User: The target is phage tail assembly chaperone G from the Bacillus subtilis group: MIEIKLRINGEDKEFTQDFVPLTLHKKALELEKYAATVNANDVEEMDKLLDKRFSLITAAFDKQFTKDELKKGFNALTAKDTFYDIIYVGLLNHPTREEIKELESKQADELGKLIAKAMETNQNN

The starting design is a 63-residue minibinder: MSKEEIEEILAWVREVLEKFMRELRRNPSSRGLLEEIERRQQRHYAAIERFLYENLLDEEDNQ

This is the structural model for those sequences.
């Protein structure tokens, strides 16, 4: 299931979708391959990429909102996280942000134990 | 610590970092995400390496 929160006409509205056809998975793969070729310092290329991502998201939600409503209601402050959750997790089956956070926490615990042992060994002379 | 002992600890640090990346690579379509996470891992490794050599290396091994 994918979901998005948009501000439309001053109101926060939430949309969900529990069915994504396989053709949209293929389009997401193609778009993200294209994204790898985009020059991040080229404003026109970045605008084109953003427009393609909005078209993909509008299609993924079965046009429950228009592309213009998406562009106007999309929260720029959370844009990176929202793109990741919909395109990478929802359409491309990447790990969730929470799953990555859990893996990072486990790594931090293991590294902390290694460093603590090194400090204890050094103090024992 | 000797340089050899520090390098042994760094080998274990590398193994912990590699284990994390292996778990993420189980999902095959995450290339851009993996590159960002690898950059963070490299910064962590460099900080740990600097700490060990600056604070724990024996003076005899500085010659």
């Amino acid at each position: 299931m994918i979901e998005i929160k948009l501000r439309i006409n001053g109101e926060d509205k939430e949309f969900t979708q529990d069915f994504v056809p396989l053709t949209l998975h293929k389009k997401a793969l193609e778009l993200e391959k294209y994204a790898a070729t985009v020059n991040a310092n080229d404003v026109e290329e970045m605008d084109k990429l953003l427009d393609k991502r909005f078209s993909l998201i509008t299609a993924a939600f079965d046009k429950q909102f228009t592309k213009d409503e998406l562009k106007k209601g999309f929260n720029a402050l959370t844009a990176k996280d929202t793109f990741y959750d919909i395109i990478y997790v929802g359409l491309l089956n990447h790990p969730t942000r929470e799953e990555i956070k859990e893996l990072e926490s486990k790594q931090a615990d293991e590294l902390g134990k290694l460093i603590a042992k090194a400090m204890e060994t050094n103090q024992n002379n | 610590m000797s340089k050899e002992e520090i390098e042994e600890i760094l080998a274990w640090v590398r193994e912990v970092l590699e284990k994390f990346m292996r778990e993420l690579r189980r999902n095959p379509s995450s290339r851009g995400l993996l590159e960002e996470i690898e950059r963070r891992q490299q910064r962590h490794y460099a900080a740990i390496e600097r700490f060990l050599y600056e604070n724990l290396l024996d003076e005899e091994d500085n010659q």

How does it sit?

Model: Its first helix lies along the target helix carrying L103, Q107, L111, L114 and A118. Its loop meets target H94, and its second helix runs back past target Y84, I115 and M119. All structures and binding outcomes here are computer predictions, not measurements. Each mutant is compared with the parent sequence, the best design so far.

User: In the binder's second helix, R40 grazes target E104, and I48 rests on target L111 and I115. Is binding worse or better with R40S and I48T?

Model: Worse, by prediction, with no reliable placement of the binder. Threonine may cover that hydrophobic patch poorly, but either swap could be responsible.

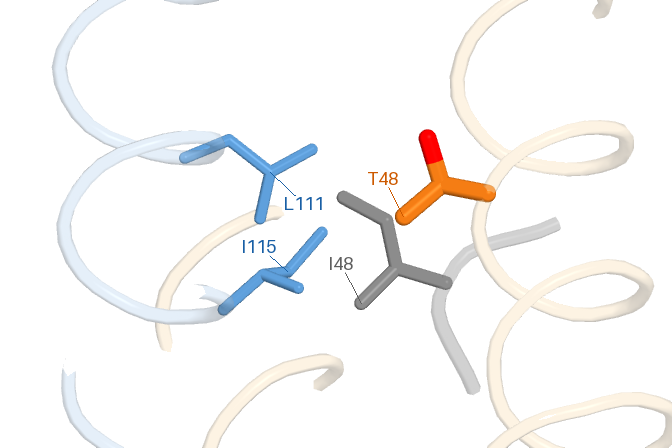
I48T beside target L111 and I115, with the old side chain gray, the new one orange and target residues blue. Dashes in these pictures mark polar contacts in a single prediction; the description keeps to bonds found in a majority of the models.

User: Consider W12E, where the first helix leans on target L114. Does it raise, lower or preserve binding?

Model: It raises predicted binding greatly and joins the parent sequence. Glutamate still touches target L114 and adds a salt bridge to target K117, so complementary charge probably suits this spot better than aromatic bulk.

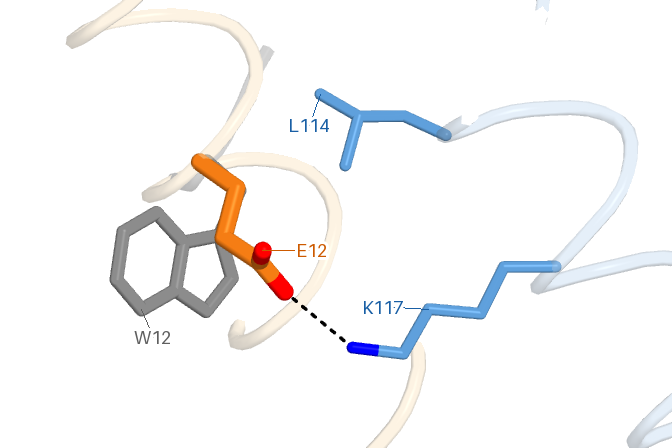
W12E beside target L114 and K117.

User: Binder I9 skims target L114 and A118, while L56, in the second helix, meets target A118, M119 and N122. Is the I9Q, L56F mutant a stronger binder than the parent sequence?

Model: No, it is predicted to be far weaker. Its placement is too uncertain for contacts to explain the loss.

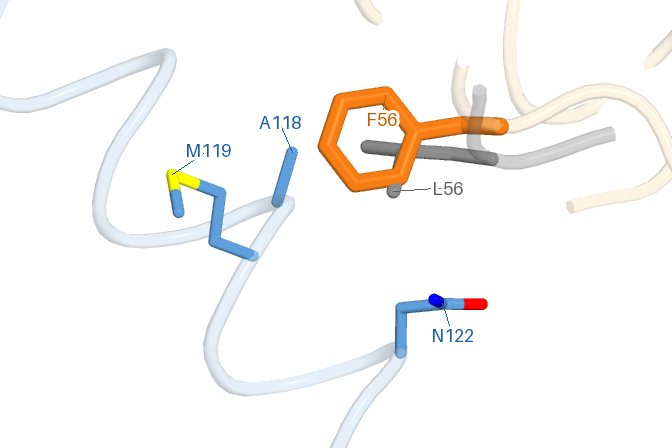
L56F beside target A118, M119 and N122.

User: N27 ends the binder's first helix, against target P95. Is binding worse or better with N27I?

Model: Worse, as modelled, although isoleucine reaches target Y84, Y88, H94 and P95. Those wider contacts do not explain the decline.

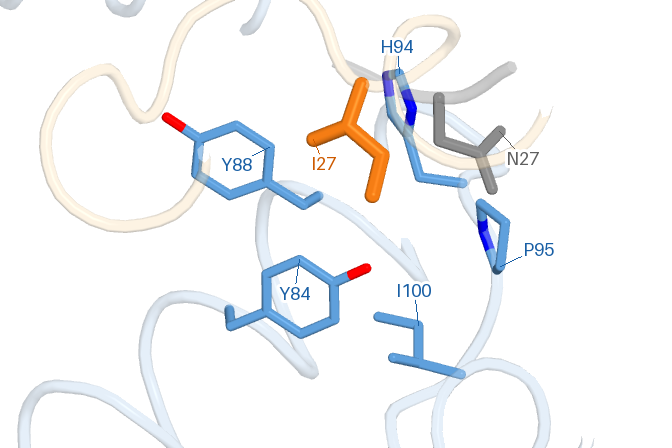
N27I near target Y84, Y88, H94 and P95, with the old binder overlaid on the new pose.

User: Consider E5Y with S30R. Binder E5 brushes target N125, and loop residue S30 touches target E32 while its backbone hydrogen-bonds to target H94. Does the pair raise, lower or preserve binding?

Model: It lowers predicted binding. Tyrosine meets target T121, and arginine hydrogen-bonds to target Y88 and the E32 backbone. However, the H94 bond goes, as does a salt bridge from binder R40 to target E104, possibly outweighing the gains.

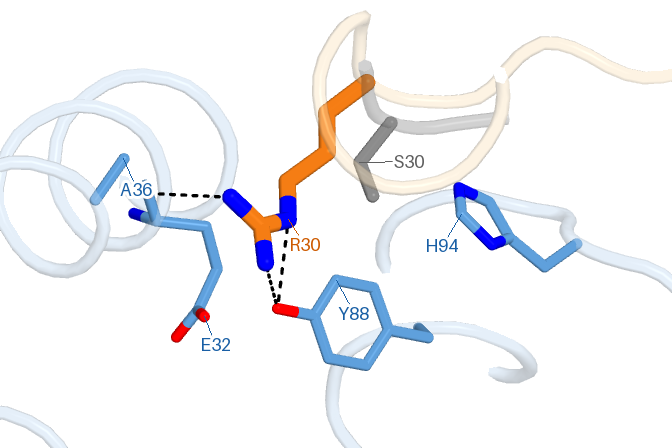
S30R among target E32, Y88 and H94.

User: Binder E12 touches target L114 and pairs with K117, and binder L24 rests on target I100. Is the E12R, L24Q mutant stronger?

Model: No, far weaker in the prediction. Arginine keeps the L114 contact but loses the bridge, glutamine only grazes target L103, and binder E23 leaves that leucine. Repulsion from target K117 and poorer hydrophobic packing may both contribute.

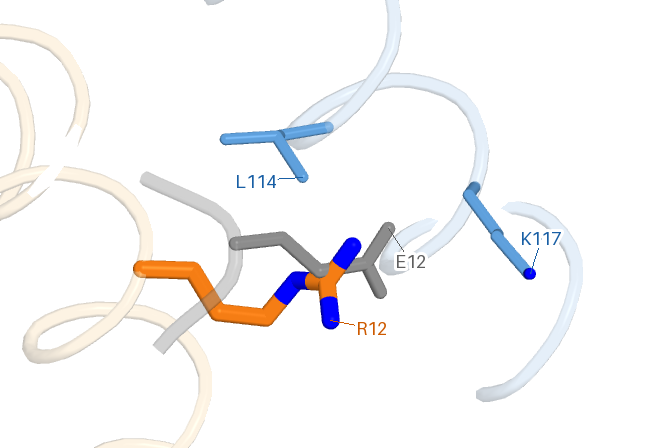
E12R beside target L114 and K117.

User: F20, in the binder's first helix, covers target L103, E104 and Q107, while loop residue P28 skims target L92 through P95. Is binding worse or better with F20Q and P28Q?

Model: Predicted binding is worse. Q20 hydrogen-bonds to target Q107 and the Q28 backbone to target H94, but binder Q41 loses its bond to Q107. The new bonds may not repay that loss and the ring's missing packing.

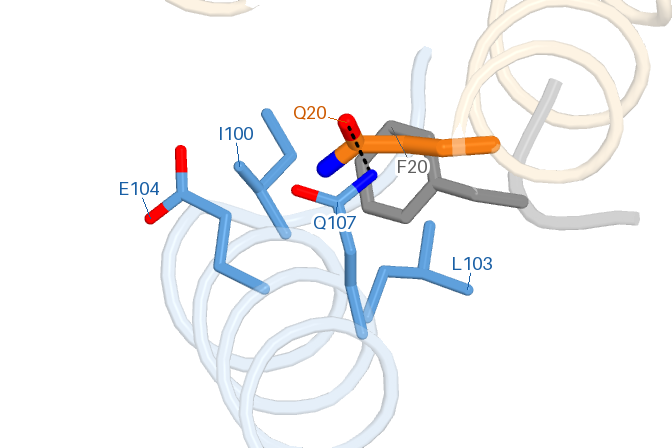
F20Q beside target L103, E104 and Q107.

User: Consider V16A, where the first helix nestles among target Q107, E110 and L111. Does it raise, lower or preserve binding?

Model: It lowers computed binding, despite added contacts in the binder's loop. Alanine reaches only target E110, suggesting that valine's branches are needed to fill this space.

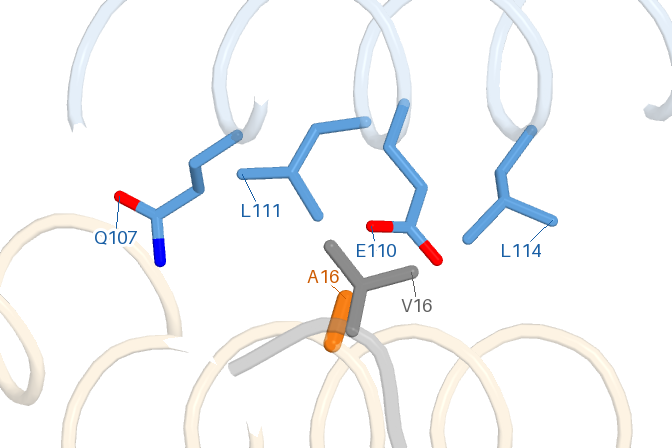
V16A among target Q107, E110 and L111.

User: Binder V13 touches target L111, next to E12 on target L114 and K117. Is the E12G, V13L mutant stronger than the parent sequence?

Model: No, it is expected to be far weaker, and no dependable pose emerges. Glycine removes the charge and may loosen the helix, while leucine may crowd the interface, but their effects cannot be separated.

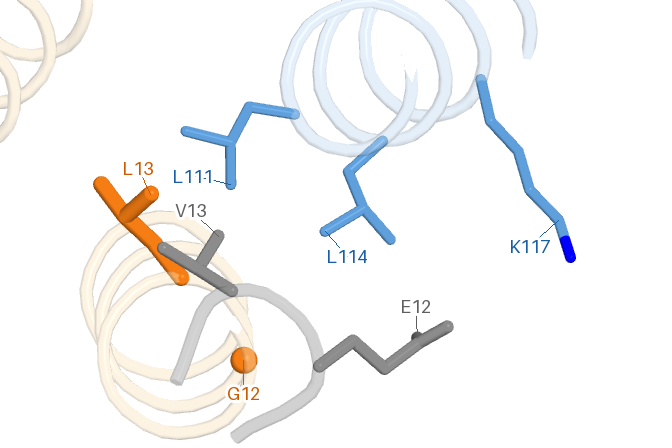
V13L and E12G beside target L111, L114 and K117.

User: Binder N27 touches target P95, and S29 in the loop brushes target H94 and P95. Is binding worse or better with N27R and S29V?

Model: Better, by prediction, and both enter the parent sequence. R27 keeps the P95 contact, forms a salt bridge with target E99, and hydrogen-bonds to target N93 and the H94 backbone. V29 settles on target P95, and binder P28 on target N93. Charge pairing and closer loop packing plausibly share the credit.

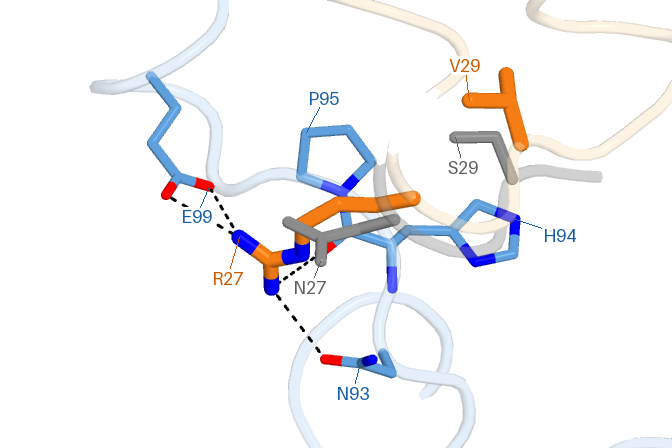
N27R and S29V beside target N93, H94, P95 and E99.

User: Consider L17H with P28S. Binder L17 lies against target Q107 and L111, and P28 against target N93. Is binding raised, lowered or preserved?

Model: Lowered, as modelled. Histidine only grazes leucine's partners, serine skims target H94, and binder R27 loses its hydrogen bonds and salt bridge. Removing proline may let the loop shift, though the thinner packing at 17 could also matter.

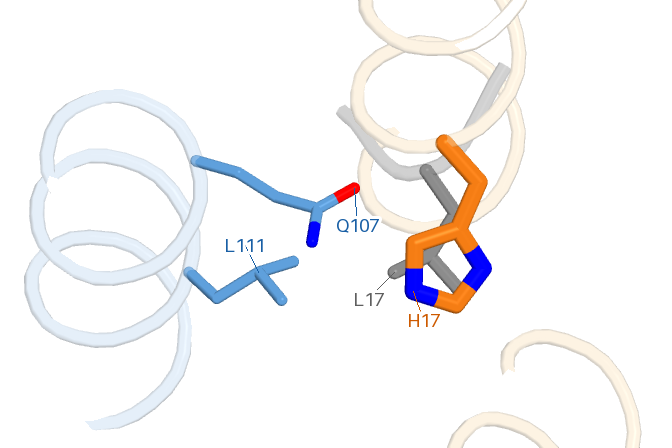
L17H beside target Q107 and L111.

User: Binder V29 sits on target P95, and H44, in the second helix, hardly reaches target Q107. Is the V29S, H44L mutant stronger?

Model: No, it is predicted to be weaker. Leucine gains target L111, but serine only brushes target H94 and P95, and binder R27 loses its bonds to target N93 and H94. A looser loop is a plausible cause.

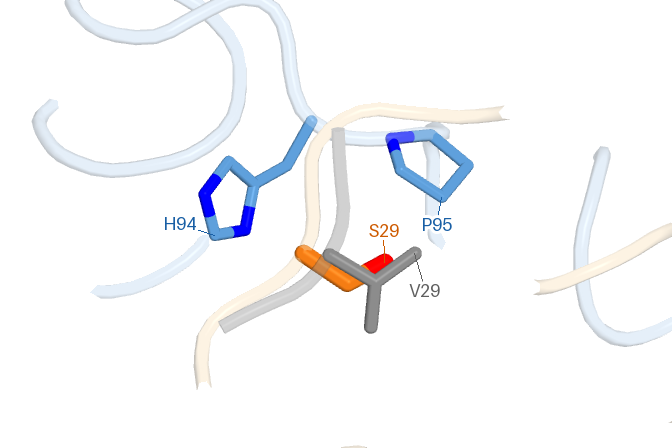
V29S beside target H94 and P95.

User: Binder F20 covers target L103, E104 and Q107, and R27 engages target N93, H94, P95 and E99. Is binding worse or better with F20R and R27Q?

Model: Computed binding is worse. R20 lies along target L103, K106 and Q107 and pairs with E110, but Q27 keeps only target P95. The new bridge may not offset losing those from binder positions 27 and 12.

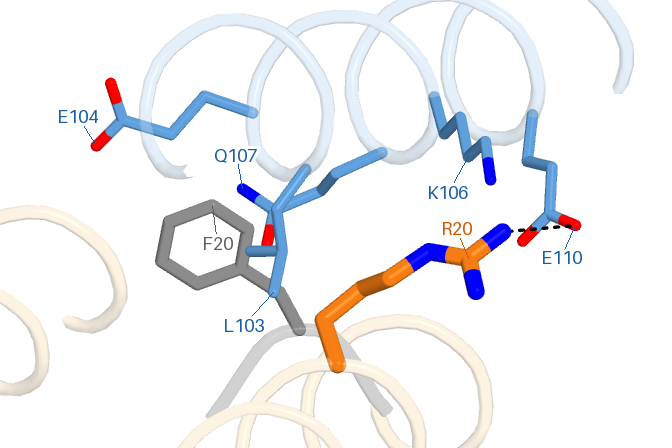
F20R among target L103, K106, Q107 and E110.

User: Consider E23M with R27Y. Binder E23 touches target L103, and R27 holds the target's loop and E99. Do these swaps raise, lower or preserve binding?

Model: They lower predicted binding. Methionine keeps the L103 contact, while tyrosine touches target P95 and hydrogen-bonds to E99. That neutral bond may be a poor substitute for arginine's charge pairing.

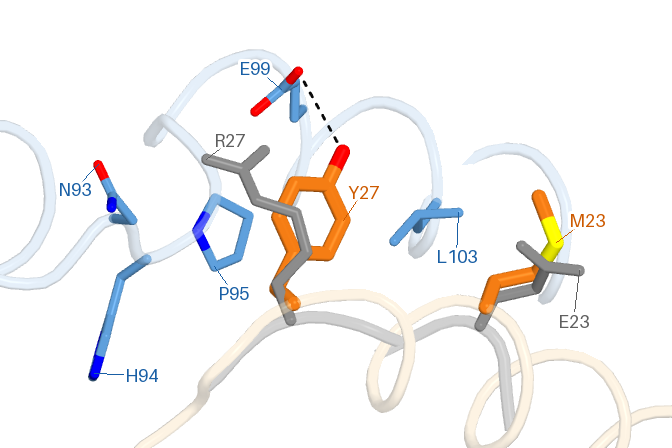
R27Y and E23M near target P95, E99 and L103.

User: Binder L17 rests on target Q107 and L111. Is the L17N mutant stronger than the parent sequence?

Model: No, it is predicted to be about equivalent, so leucine stays. Asparagine hydrogen-bonds to target Q107, perhaps compensating for reduced packing and the loss of binder E12's salt bridge.

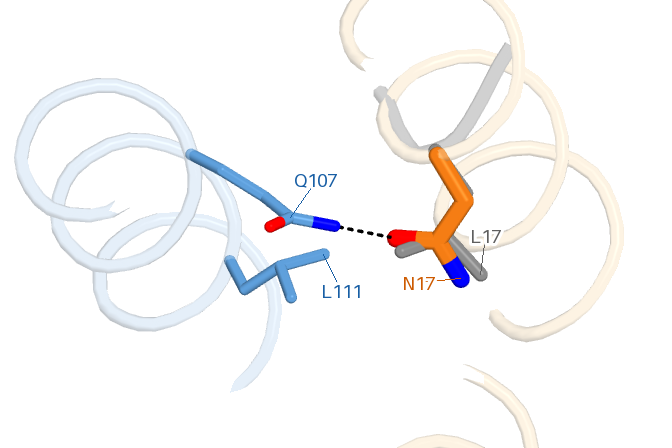
L17N beside target Q107 and L111.

User: With binder F20 on target L103, E104 and Q107, and V29 on target P95, is binding worse or better with F20M and V29H?

Model: Neither. Predicted binding is about unchanged, and the parent sequence stands. Methionine covers the same residues as the ring, while histidine just grazes target H94. New packing by binder L24, P28 and L33 may balance losses that include binder E12's bridge.

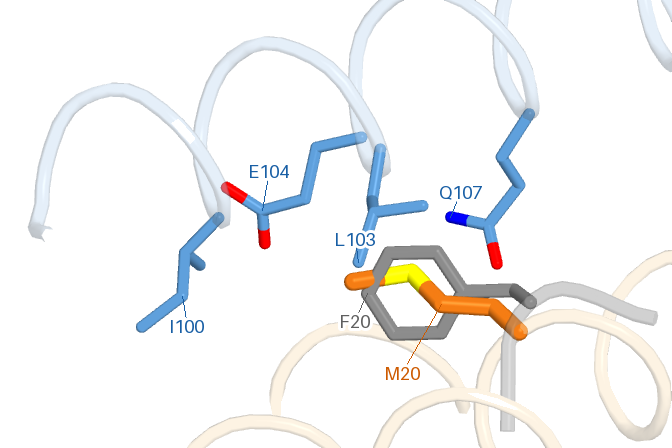
F20M beside target L103, E104 and Q107.

User: Consider P28M with L56F. Binder P28 touches target N93, and L56 meets target A118, M119 and N122. Does the pair raise, lower or preserve binding?

Model: It raises predicted binding, and both swaps are kept. M28 lies on target H94 and P95, and F56 retains leucine's partners. Binder V29 trades target P95 for L92 and a backbone bond to H94, while binder R27 gives up its bonds to target N93 and H94. A reseated loop, fuller packing at 56, or both may help. Since F56 is tolerated here, I9Q becomes the likelier culprit in the earlier pairing.

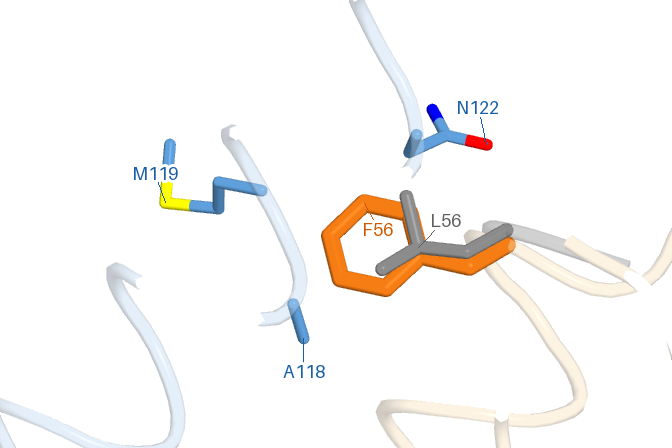
L56F beside target A118, M119 and N122.

User: Which design is best overall?

Model: The one carrying W12E, N27R, P28M, S29V and L56F. It has a confidently modelled interface and is predicted to bind far better than the start: MSKEEIEEILAEVREVLEKFMRELRRRMVSRGLLEEIERRQQRHYAAIERFLYENFLDEEDNQ

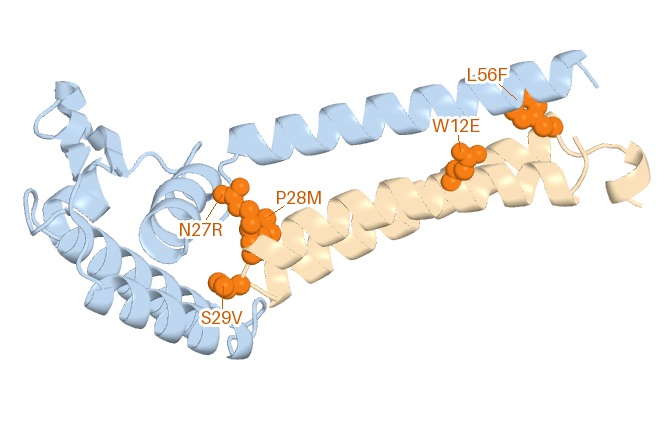
The whole complex, with the target pale blue, the binder pale orange and the changed side chains as orange spheres.

User: What does this target want from a binder?

Model: The predictions favor a hydrophobic face along the target helix from L103 to N122, supplied by binder V13, V16, F20, I48 and F56. They favor complementary charges beside it, with glutamate at 12 facing target K117 and arginine at 27 facing target E99. W12E is the clearest single gain, although some mutants lose its bridge at no net cost. In the binder's loop, nonpolar M28 and V29 suit target L92, H94 and P95, with small S30 beside target E32.

There is latitude for asparagine at 17 and apparently methionine at 20. The predictions disfavor alanine at 16 and isoleucine at 27. Less certainly, because the swaps come in pairs, they also disfavor arginine or glycine at 12, losing the charge at 27, a bulky residue at 30, and polar side chains at 9, 20 or 48.